# Nanobody design against a DUF4160 domain-containing protein

The target is a DUF4160 domain-containing protein from Pseudomonadota.

Target sequence: MPTLLKIKGYRFYFHSNELGEPPHVHVDKDGRSAKFWLESVTVARNHHLTSLELREIGRIISSHRIDFIGRWHEHFDSH

Starting nanobody, numbered sequentially along the chain: EVQLVESGGGLVQAGGSLRLSCVASGIDMSELYLAWYRQPPGNERDWVATILGDATVYADSVKGRFTVSRDNAKNTLYLQMNSLEPEDTATYYCWDFRRRIWGQGTLVTVSS

Predicted complex (target, then binder):
């Protein structure tokens, strides 16, 4: 699973079994995790990250949105 | 029923330009989450561009040469292709991520 960014204890990465879904990113911290849709920067799934952490993650994703979407496509849709 | 229909493909010389259209029916363009893909002959589909409201993310291979625009009044997404190369030869498709719908495709052939 390629790691896209590590910042403030968060790790942003792609999961290999998400083919066929819209562009999205996974994030983990200390055994807790979430999935975000990159188009809307909204939570798809949350496993124990706090509301404060999710808002912080959302701000980070927003500042990298174009880069993360481009890298998502290069990883899953390019040859 | 939601449908996407591509058009505007054809034969063009290397260095030339072409504009493709993707017309949506059965839904407003504003409700779609669209991308352009292309399939070179005998190869897999490759990503070209993803449309994010007012912004577009481009594949490195087309960045600076291809531009996406939309006309909501005509319910149409456009792909302006400039400085075409033989490697751009492909069937071009528009795709909606939300409904997982492809158009039928439009063939672009770039001759050297």

All structures and mutation effects described here come from computation, and none has been measured in an experiment.

## The CDR side chains facing target Pro23, Glu39 and Arg65

Step 1 gives the nanobody proline in place of Tyr33 in CDR1 and alanine in place of Phe97 in CDR3. This mutant should bind far less avidly than the starting design, which remains the working design. Tyr33 rests on the target's Pro23 and Glu39, and Phe97 on its Pro22, Pro23 and His73. With both aromatic rings gone, no reliable complex is predicted. Lost packing or backbone strain from proline could be responsible.

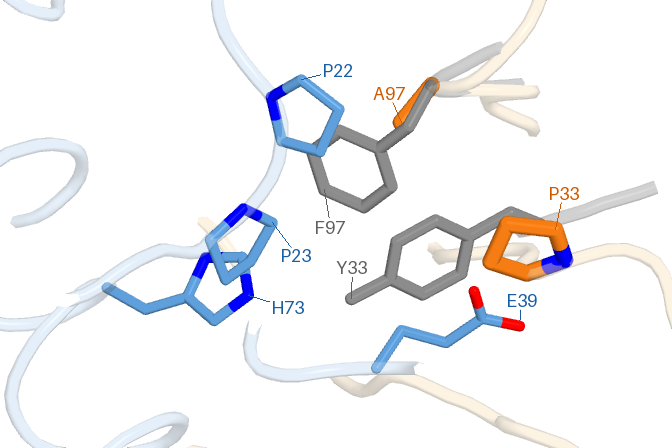
Proline at 33 and alanine at 97, overlaid on the earlier pose near target Pro22, Pro23, Glu39 and His73, with old side chains gray, new ones orange and target residues blue. Only one of the repeated predictions is pictured each time, with dashes for its possible hydrogen bonds; the text goes by what most predictions agree on, which may be fewer bonds.

Step 2 puts glutamine in place of Leu52 in CDR2, and predicted affinity falls steeply. Leucine lies against the target's Glu39, Arg65 and Ile69, whereas the mutant cannot be placed with confidence. A polar amide is probably a poor partner for isoleucine and the hydrocarbon stems of the two charged residues.

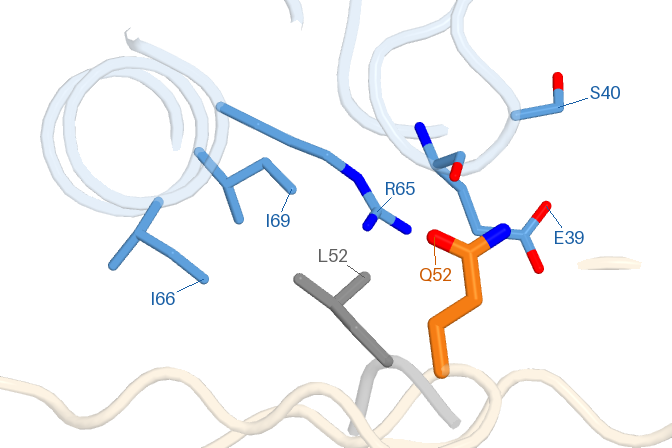
Glutamine at 52, overlaid on the earlier pose near target Glu39, Arg65, Ile66 and Ile69.

Step 3 tries glutamate in place of Leu52 and tryptophan in place of Ala55, both in CDR2. Modelled binding is much worse, and no dependable pose emerges. Ala55 only grazes the target's Ile66, and there may be too little room for an indole. A charge at the leucine's packing site could equally be the cause.

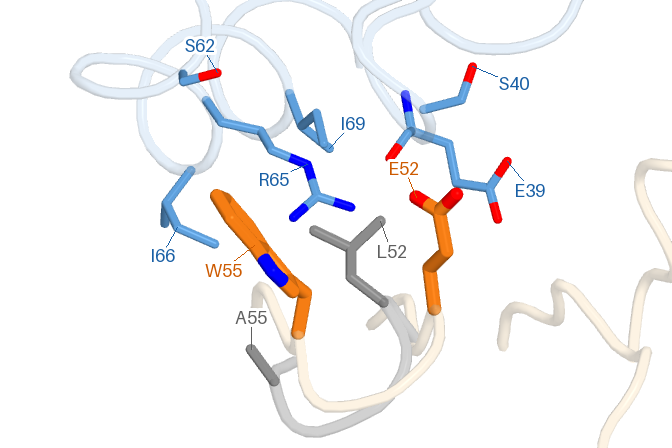
Glutamate at 52 and tryptophan at 55, overlaid on the earlier pose near target Glu39, Arg65, Ile66 and Ile69.

With glutamate in place of Phe97 in step 4, the nanobody likely ranks far above the working design as a binder, and the mutation is carried forward. Glutamate only brushes the target's Pro22, Pro23 and His73, where the ring used to pack. Elsewhere, Ala55 settles onto target Ile66, Val57 meets target Gly70, and framework Asp46 hydrogen bonds to the backbone of target His79. In exchange, Tyr33 leaves target Pro23, Leu52 leaves target Ile69, and Thr50 loses its hydrogen bond to target His73. The gain may therefore come from a better seating of the whole nanobody once the ring is removed.

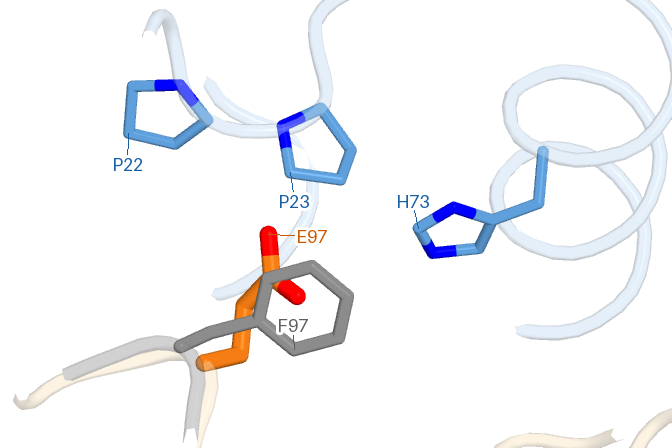
Glutamate at 97 beside target Pro22, Pro23 and His73, with the previous binder overlaid on the new pose.

## The target's Gly20 loop and Arg65 helix

Step 5 puts tryptophan in place of Arg100 in CDR3, and this mutant should bind much less avidly than the working design. Arginine makes only a glancing contact with the target's Gly20, while tryptophan lies against its Pro22. That added packing does not explain the loss. One possibility is that arginine's positive charge is useful near the target's Glu21.

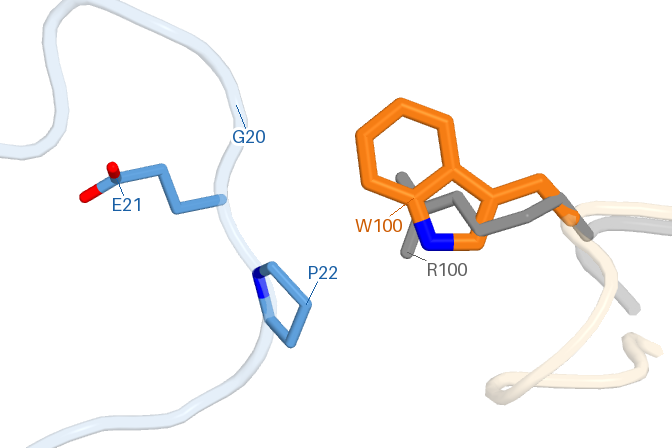
Tryptophan at 100 beside target Gly20, Glu21 and Pro22.

Step 6 tests glutamate in place of Leu52 alone, and computed affinity drops sharply. Leucine's packing against the target's Arg65 becomes a salt bridge, while the nanobody's Asp46 loses its hydrogen bond to the backbone of target His79. The ion pair probably fails to repay the cost of stripping water from a carboxylate beside the target's Ile66 and Ile69.

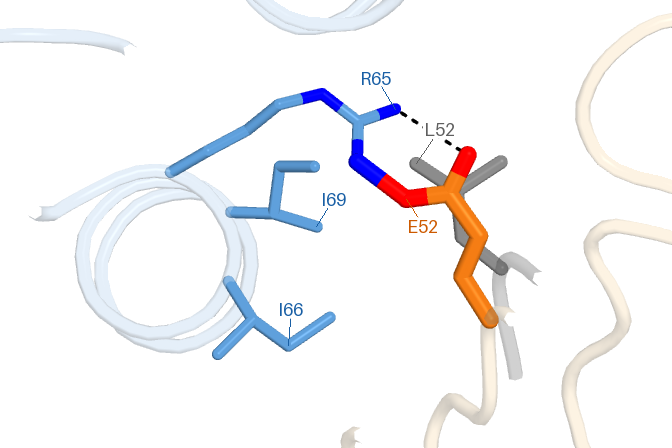
Glutamate at 52 beside target Arg65, Ile66 and Ile69.

Step 7 brings threonine in place of Glu31 and methionine in place of Leu34, both in CDR1. Predicted binding is better, and both mutations join the working design. Neither position touches the target consistently before or after, so contacts offer no explanation. An indirect effect on loop shape or overall charge is possible, but neither mutation can be credited alone.

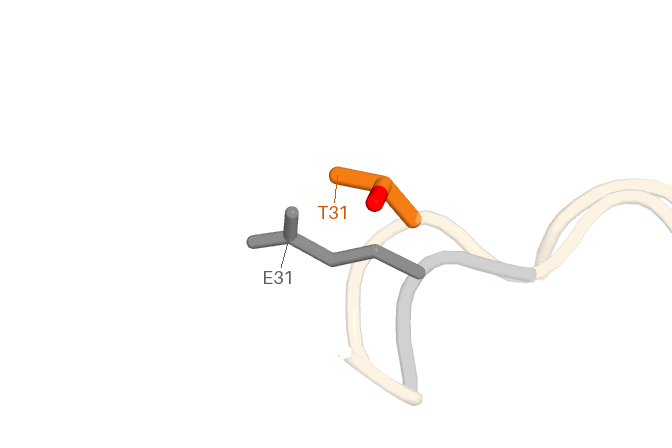
Threonine at 31, with no target residue near enough to be drawn.

With histidine in place of Thr50 in CDR2, the step 8 nanobody likely ranks far below the working design as a binder. Threonine sits just within reach of the target's Ile69 and His73, and the histidine mutant has no trustworthy placement. Light contact need not mean spare room, and the larger imidazole may crowd the target's helix.

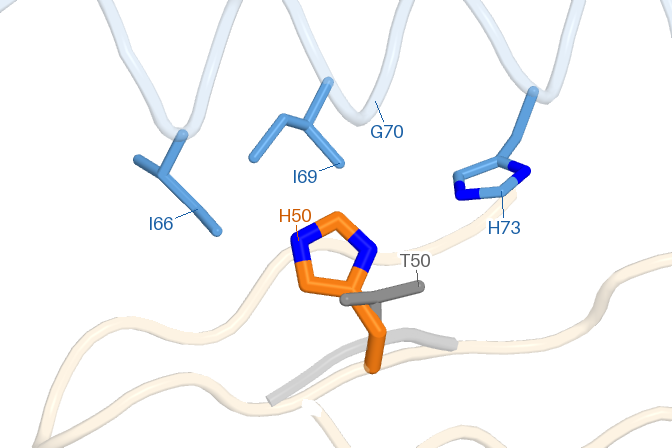
Histidine at 50, overlaid on the earlier pose near target Ile66, Ile69, Gly70 and His73.

Step 9 combines phenylalanine in place of Tyr33 with tryptophan in place of Arg100. The mutant should bind more avidly, and it becomes the working design. Phe33 keeps tyrosine's contact with the target's Glu39 and adds its Ile69, a nonpolar neighbour that plausibly prefers a ring without a hydroxyl. Trp100 spreads across the target's Gly20, Glu21 and Pro22, where arginine hardly reached the loop. Since the same tryptophan does poorly in step 5, its value seems to depend on the CDR1 residues that accompany it.

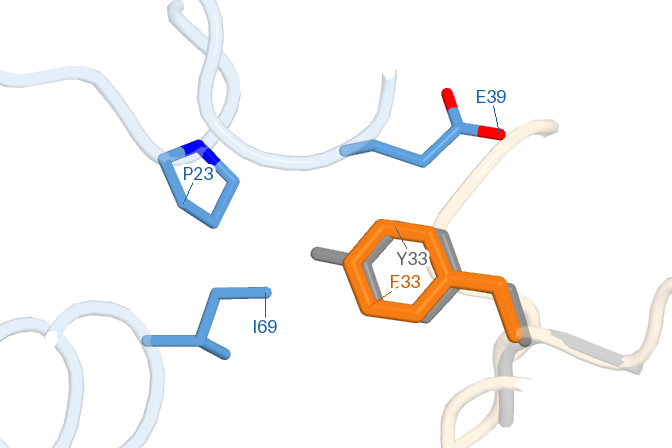
Phenylalanine at 33 beside target Pro23, Glu39 and Ile69.

Step 10 puts glycine in place of Leu52, and expected affinity falls a long way. The side chain that leans on the target's Arg65 is gone, and no convincing complex is found. Glycine may also leave CDR2 too flexible to hold its shape against the helix.

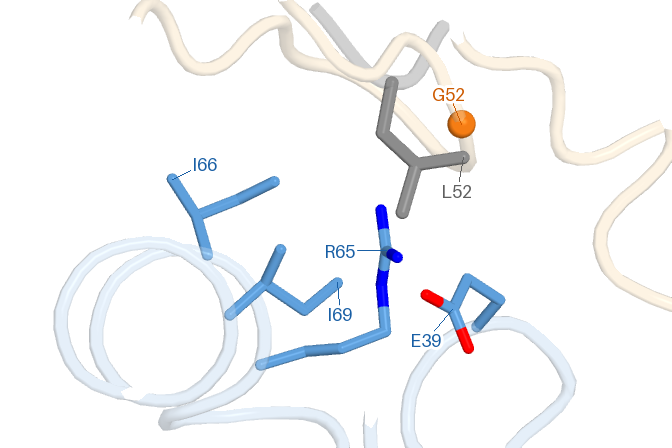
Glycine at 52 near target Glu39, Arg65, Ile66 and Ile69.

## Around target His73

Step 11 pairs glutamine in place of Leu52 with histidine in place of Glu97, and modelled binding is far worse. In the working design, Leu52 rests on the target's Arg65, and Glu97 by now hydrogen bonds to the target's His73. The mutant's pose is too uncertain to interpret. Glutamine alone is damaging in step 2, so this says little about histidine.

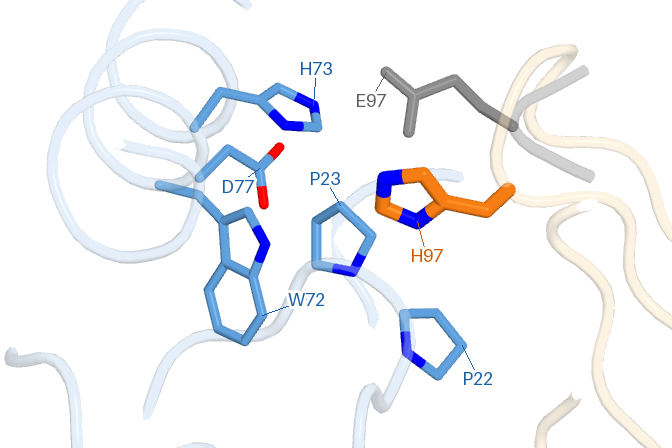
Histidine at 97 near target Pro22, Pro23, Trp72, His73 and Asp77.

With tryptophan in place of Glu97 and threonine in place of Trp100, the step 12 nanobody likely ranks far beneath the working design. Trp97 lies against the target's Pro22, Pro23 and Trp72 but gives up the hydrogen bond to its His73, and Thr100 has no lasting hold on the target's Gly20 loop. Framework Tyr37 and Asp46 lose their hydrogen bonds to target His73 and His79, respectively, and Phe33 trades target Ile69 for Pro23. Thr50 regains its bond to target His73 and Leu52 meets target Glu39, apparently without making up for these losses.

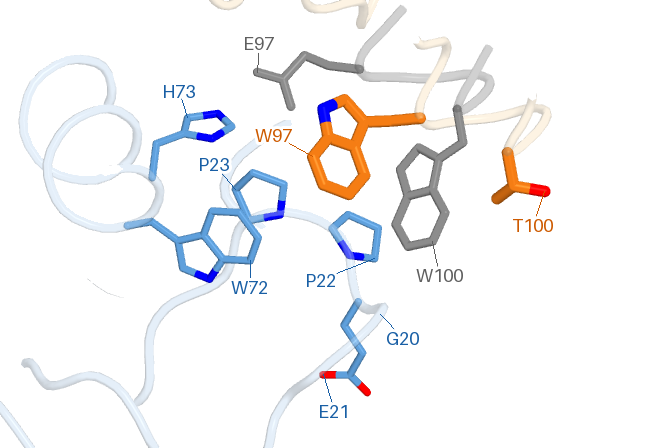
Tryptophan at 97 and threonine at 100, with target Gly20 to Pro23, Trp72 and His73.

Step 13 puts leucine in place of both Thr50 and Tyr58 in CDR2, and the mutant should bind far less avidly. Thr50 lightly touches the target's Ile69 and His73, and Tyr58 its Glu74, but neither leucine makes a steady contact. The nanobody shifts, and its Val57 comes off target Gly70. One or both original residues may help position the binding face despite touching so little.

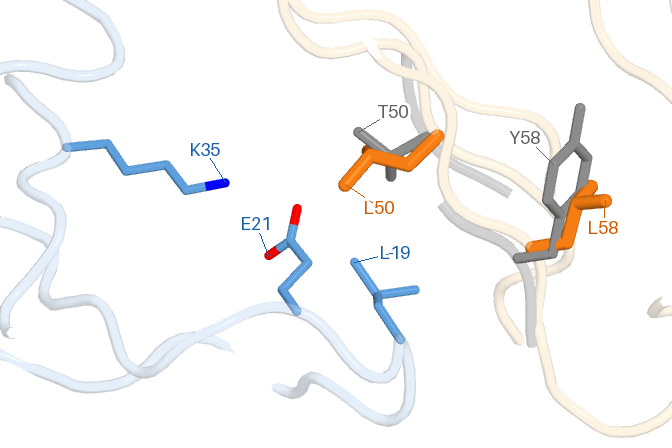
Leucines at 50 and 58, with target Leu19, Glu21 and Lys35 and the previous binder overlaid on the new pose.

## Around target Glu39 and Ile69

Step 14 restores two starting residues, tyrosine in place of Phe33 and phenylalanine in place of Glu97. Predicted affinity falls heavily. Tyr33 keeps the target's Glu39 but loses its Ile69, and Phe97 presses on target His73 where glutamate made a hydrogen bond. That histidine gains a bond from the nanobody's Thr50 but loses the one from its Tyr37, and Trp100 slips off target Glu21. Together with step 4, this suggests that the histidine is better served by a carboxylate at 97 than by a ring.

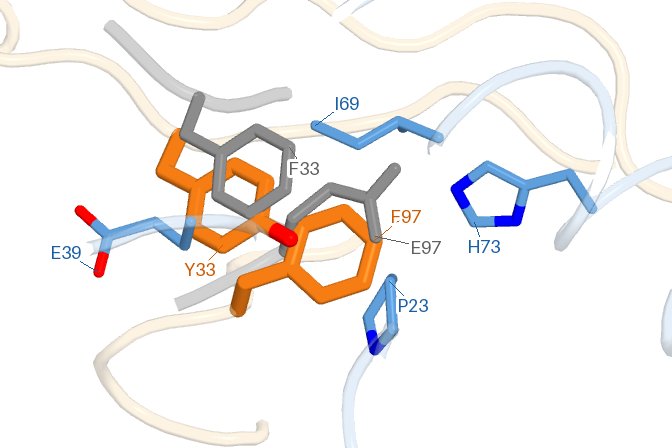
Tyrosine at 33 and phenylalanine at 97 near target Pro23, Glu39, Ile69 and His73.

In step 15, under tyrosine in place of Phe33 and leucine in place of Ala55, computed binding is much worse. Tyr33 stays on the target's Glu39 and exchanges its Ile69 for Pro23. Leu55 reaches target Arg65 as well as Ile66, while Leu52 moves from that arginine to target Glu39. Val57 also loses target Gly70, and Tyr37 its hydrogen bond to target His73. The larger residue at 55 may be levering CDR2 out of position.

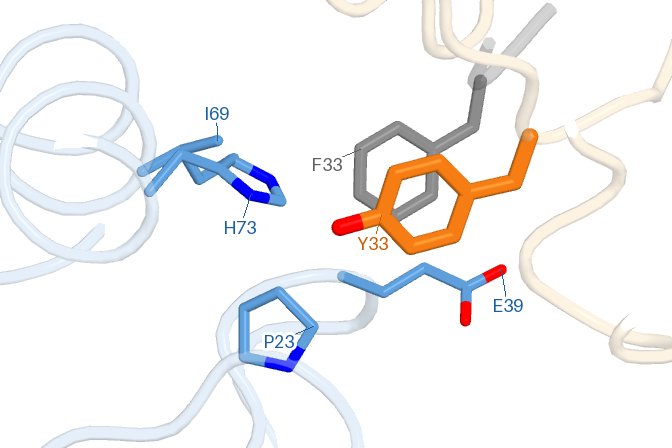
Tyrosine at 33 with target Pro23, Glu39, Ile69 and His73.

With only tyrosine in place of Phe33, the step 16 nanobody likely ranks below the working design. The ring still meets the target's Glu39 but no longer its Ile69. This isolates a predicted benefit of phenylalanine, at least with Trp100 present. The loss is milder than in steps 14 and 15, implying that Phe97 and Leu55 carry costs of their own.

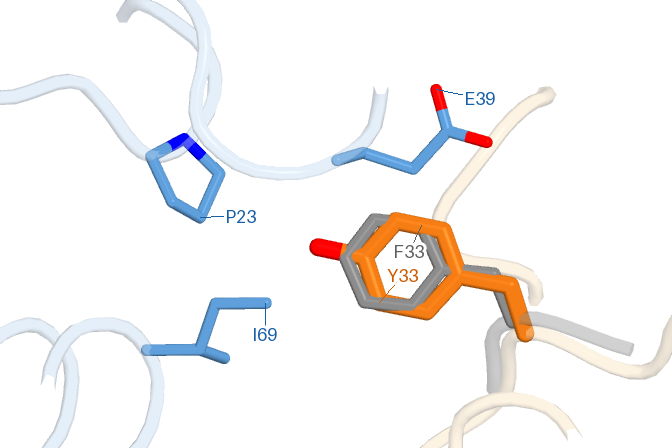
Tyrosine at 33 beside target Pro23, Glu39 and Ile69.

Step 17 combines tyrosine in place of Phe33 with leucine in place of Glu97. This mutant should bind much less avidly, and it finds no reliable pose. Leucine cannot reproduce glutamate's hydrogen bond to the target's His73, which probably adds to the penalty tyrosine pays at the target's Ile69.

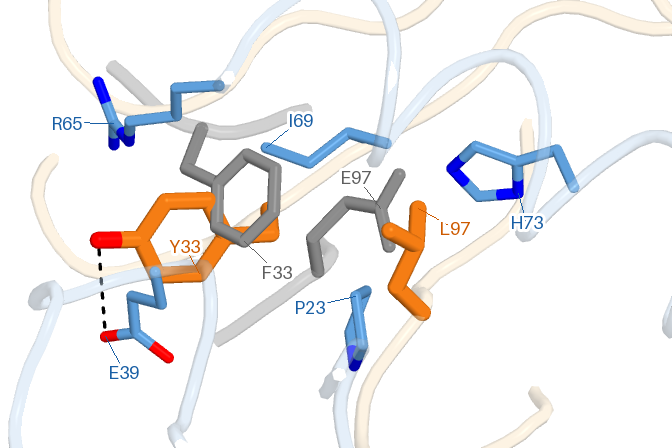
Tyrosine at 33 and leucine at 97 near target Pro23, Glu39, Ile69 and His73.

For step 18, with phenylalanine in place of Leu52 and proline in place of Glu97, expected affinity drops greatly. The residues contacting the target's Arg65 and His73 are both replaced, and the complex cannot be modelled with confidence. The ring may be too bulky or the proline may distort CDR3, and the two effects cannot be separated.

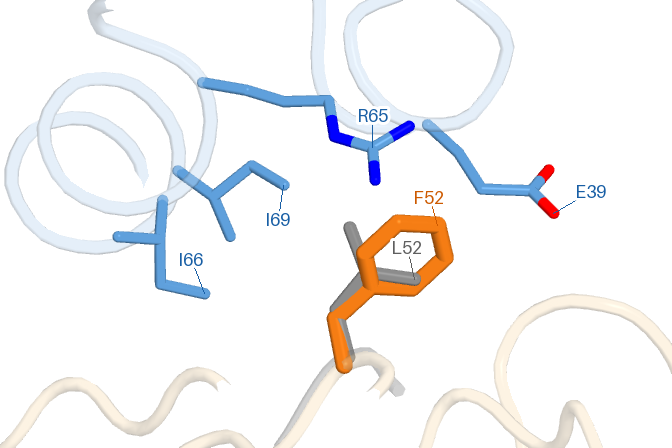
Phenylalanine at 52, overlaid on the earlier pose near target Glu39, Arg65, Ile66 and Ile69.

Step 19 introduces isoleucine in place of Leu52 and proline in place of Arg98 in CDR3, and predicted binding is far worse. Isoleucine keeps the target's Arg65 and adds its Ile66 and Ile69. Proline, however, scarcely reaches the target's Glu39, with which arginine packs and forms a salt bridge. Glu97 also loses its hydrogen bond to target His73, and Phe33 its contact with target Ile69. Proline looks the likelier cause, although isoleucine is not tested alone.

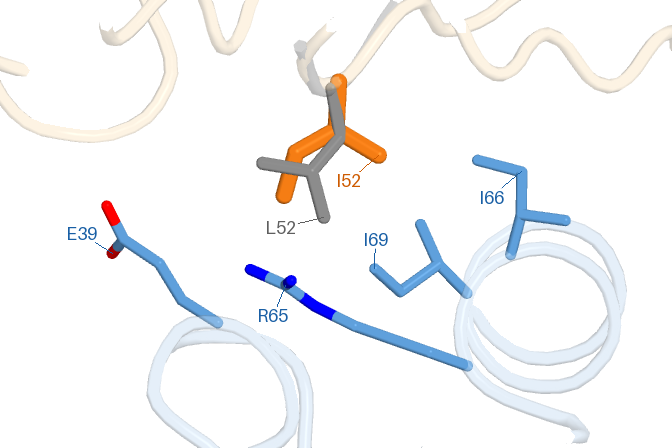
Isoleucine at 52 beside target Glu39, Arg65, Ile66 and Ile69.

## The whole interface

The best design overall is the one from step 9, which has a confidently modelled interface and is predicted to bind far better than the start. It carries threonine in place of Glu31, phenylalanine in place of Tyr33, methionine in place of Leu34, glutamate in place of Phe97 and tryptophan in place of Arg100.

Final sequence: EVQLVESGGGLVQAGGSLRLSCVASGIDMSTLFMAWYRQPPGNERDWVATILGDATVYADSVKGRFTVSRDNAKNTLYLQMNSLEPEDTATYYCWDERRWIWGQGTLVTVSS

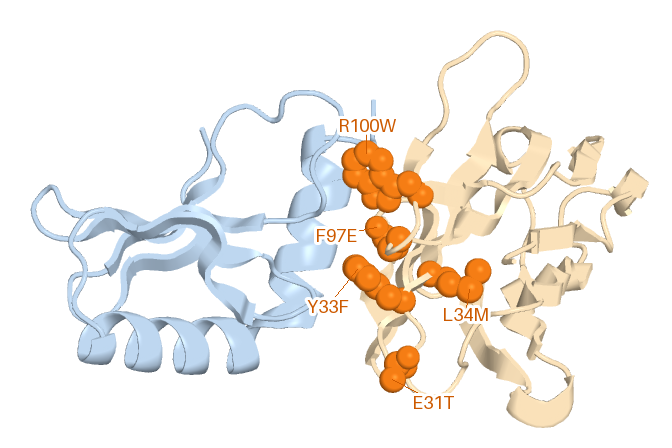
The final complex, with the target pale blue, the nanobody pale orange and side chains that differ from the start as orange spheres.

Along the target's helix, the predictions favor nonpolar side chains of well-matched size: Phe33 against target Ile69 and the neighbouring Glu39, Leu52 against target Arg65, and the small Ala55 and Val57 over target Ile66 and Gly70. In CDR3 they favor Glu97 as a hydrogen bond partner for target His73 and Arg98 as a salt bridge partner for target Glu39. Trp100 covers target Gly20 to Pro22, but is favored only alongside the CDR1 mutations.

The framework also carries much of the modelled interface, although no step mutates it. Tyr37 hydrogen bonds to target His73 and Asp77, Trp47 lies across the helix and shares a backbone hydrogen bond with target Asp77, and Glu44 and Asp46 hold target His79.

The predictions disfavor glutamine, glutamate or glycine at nanobody position 52, histidine at 50, a ring hydroxyl at 33 and phenylalanine at 97. Double mutants add weaker evidence against other hydrophobic residues at 97, larger residues at 55 and proline in the contacting loops. They favor keeping these contacts intact together, since a new salt bridge or extra packing at one position often comes with losses elsewhere.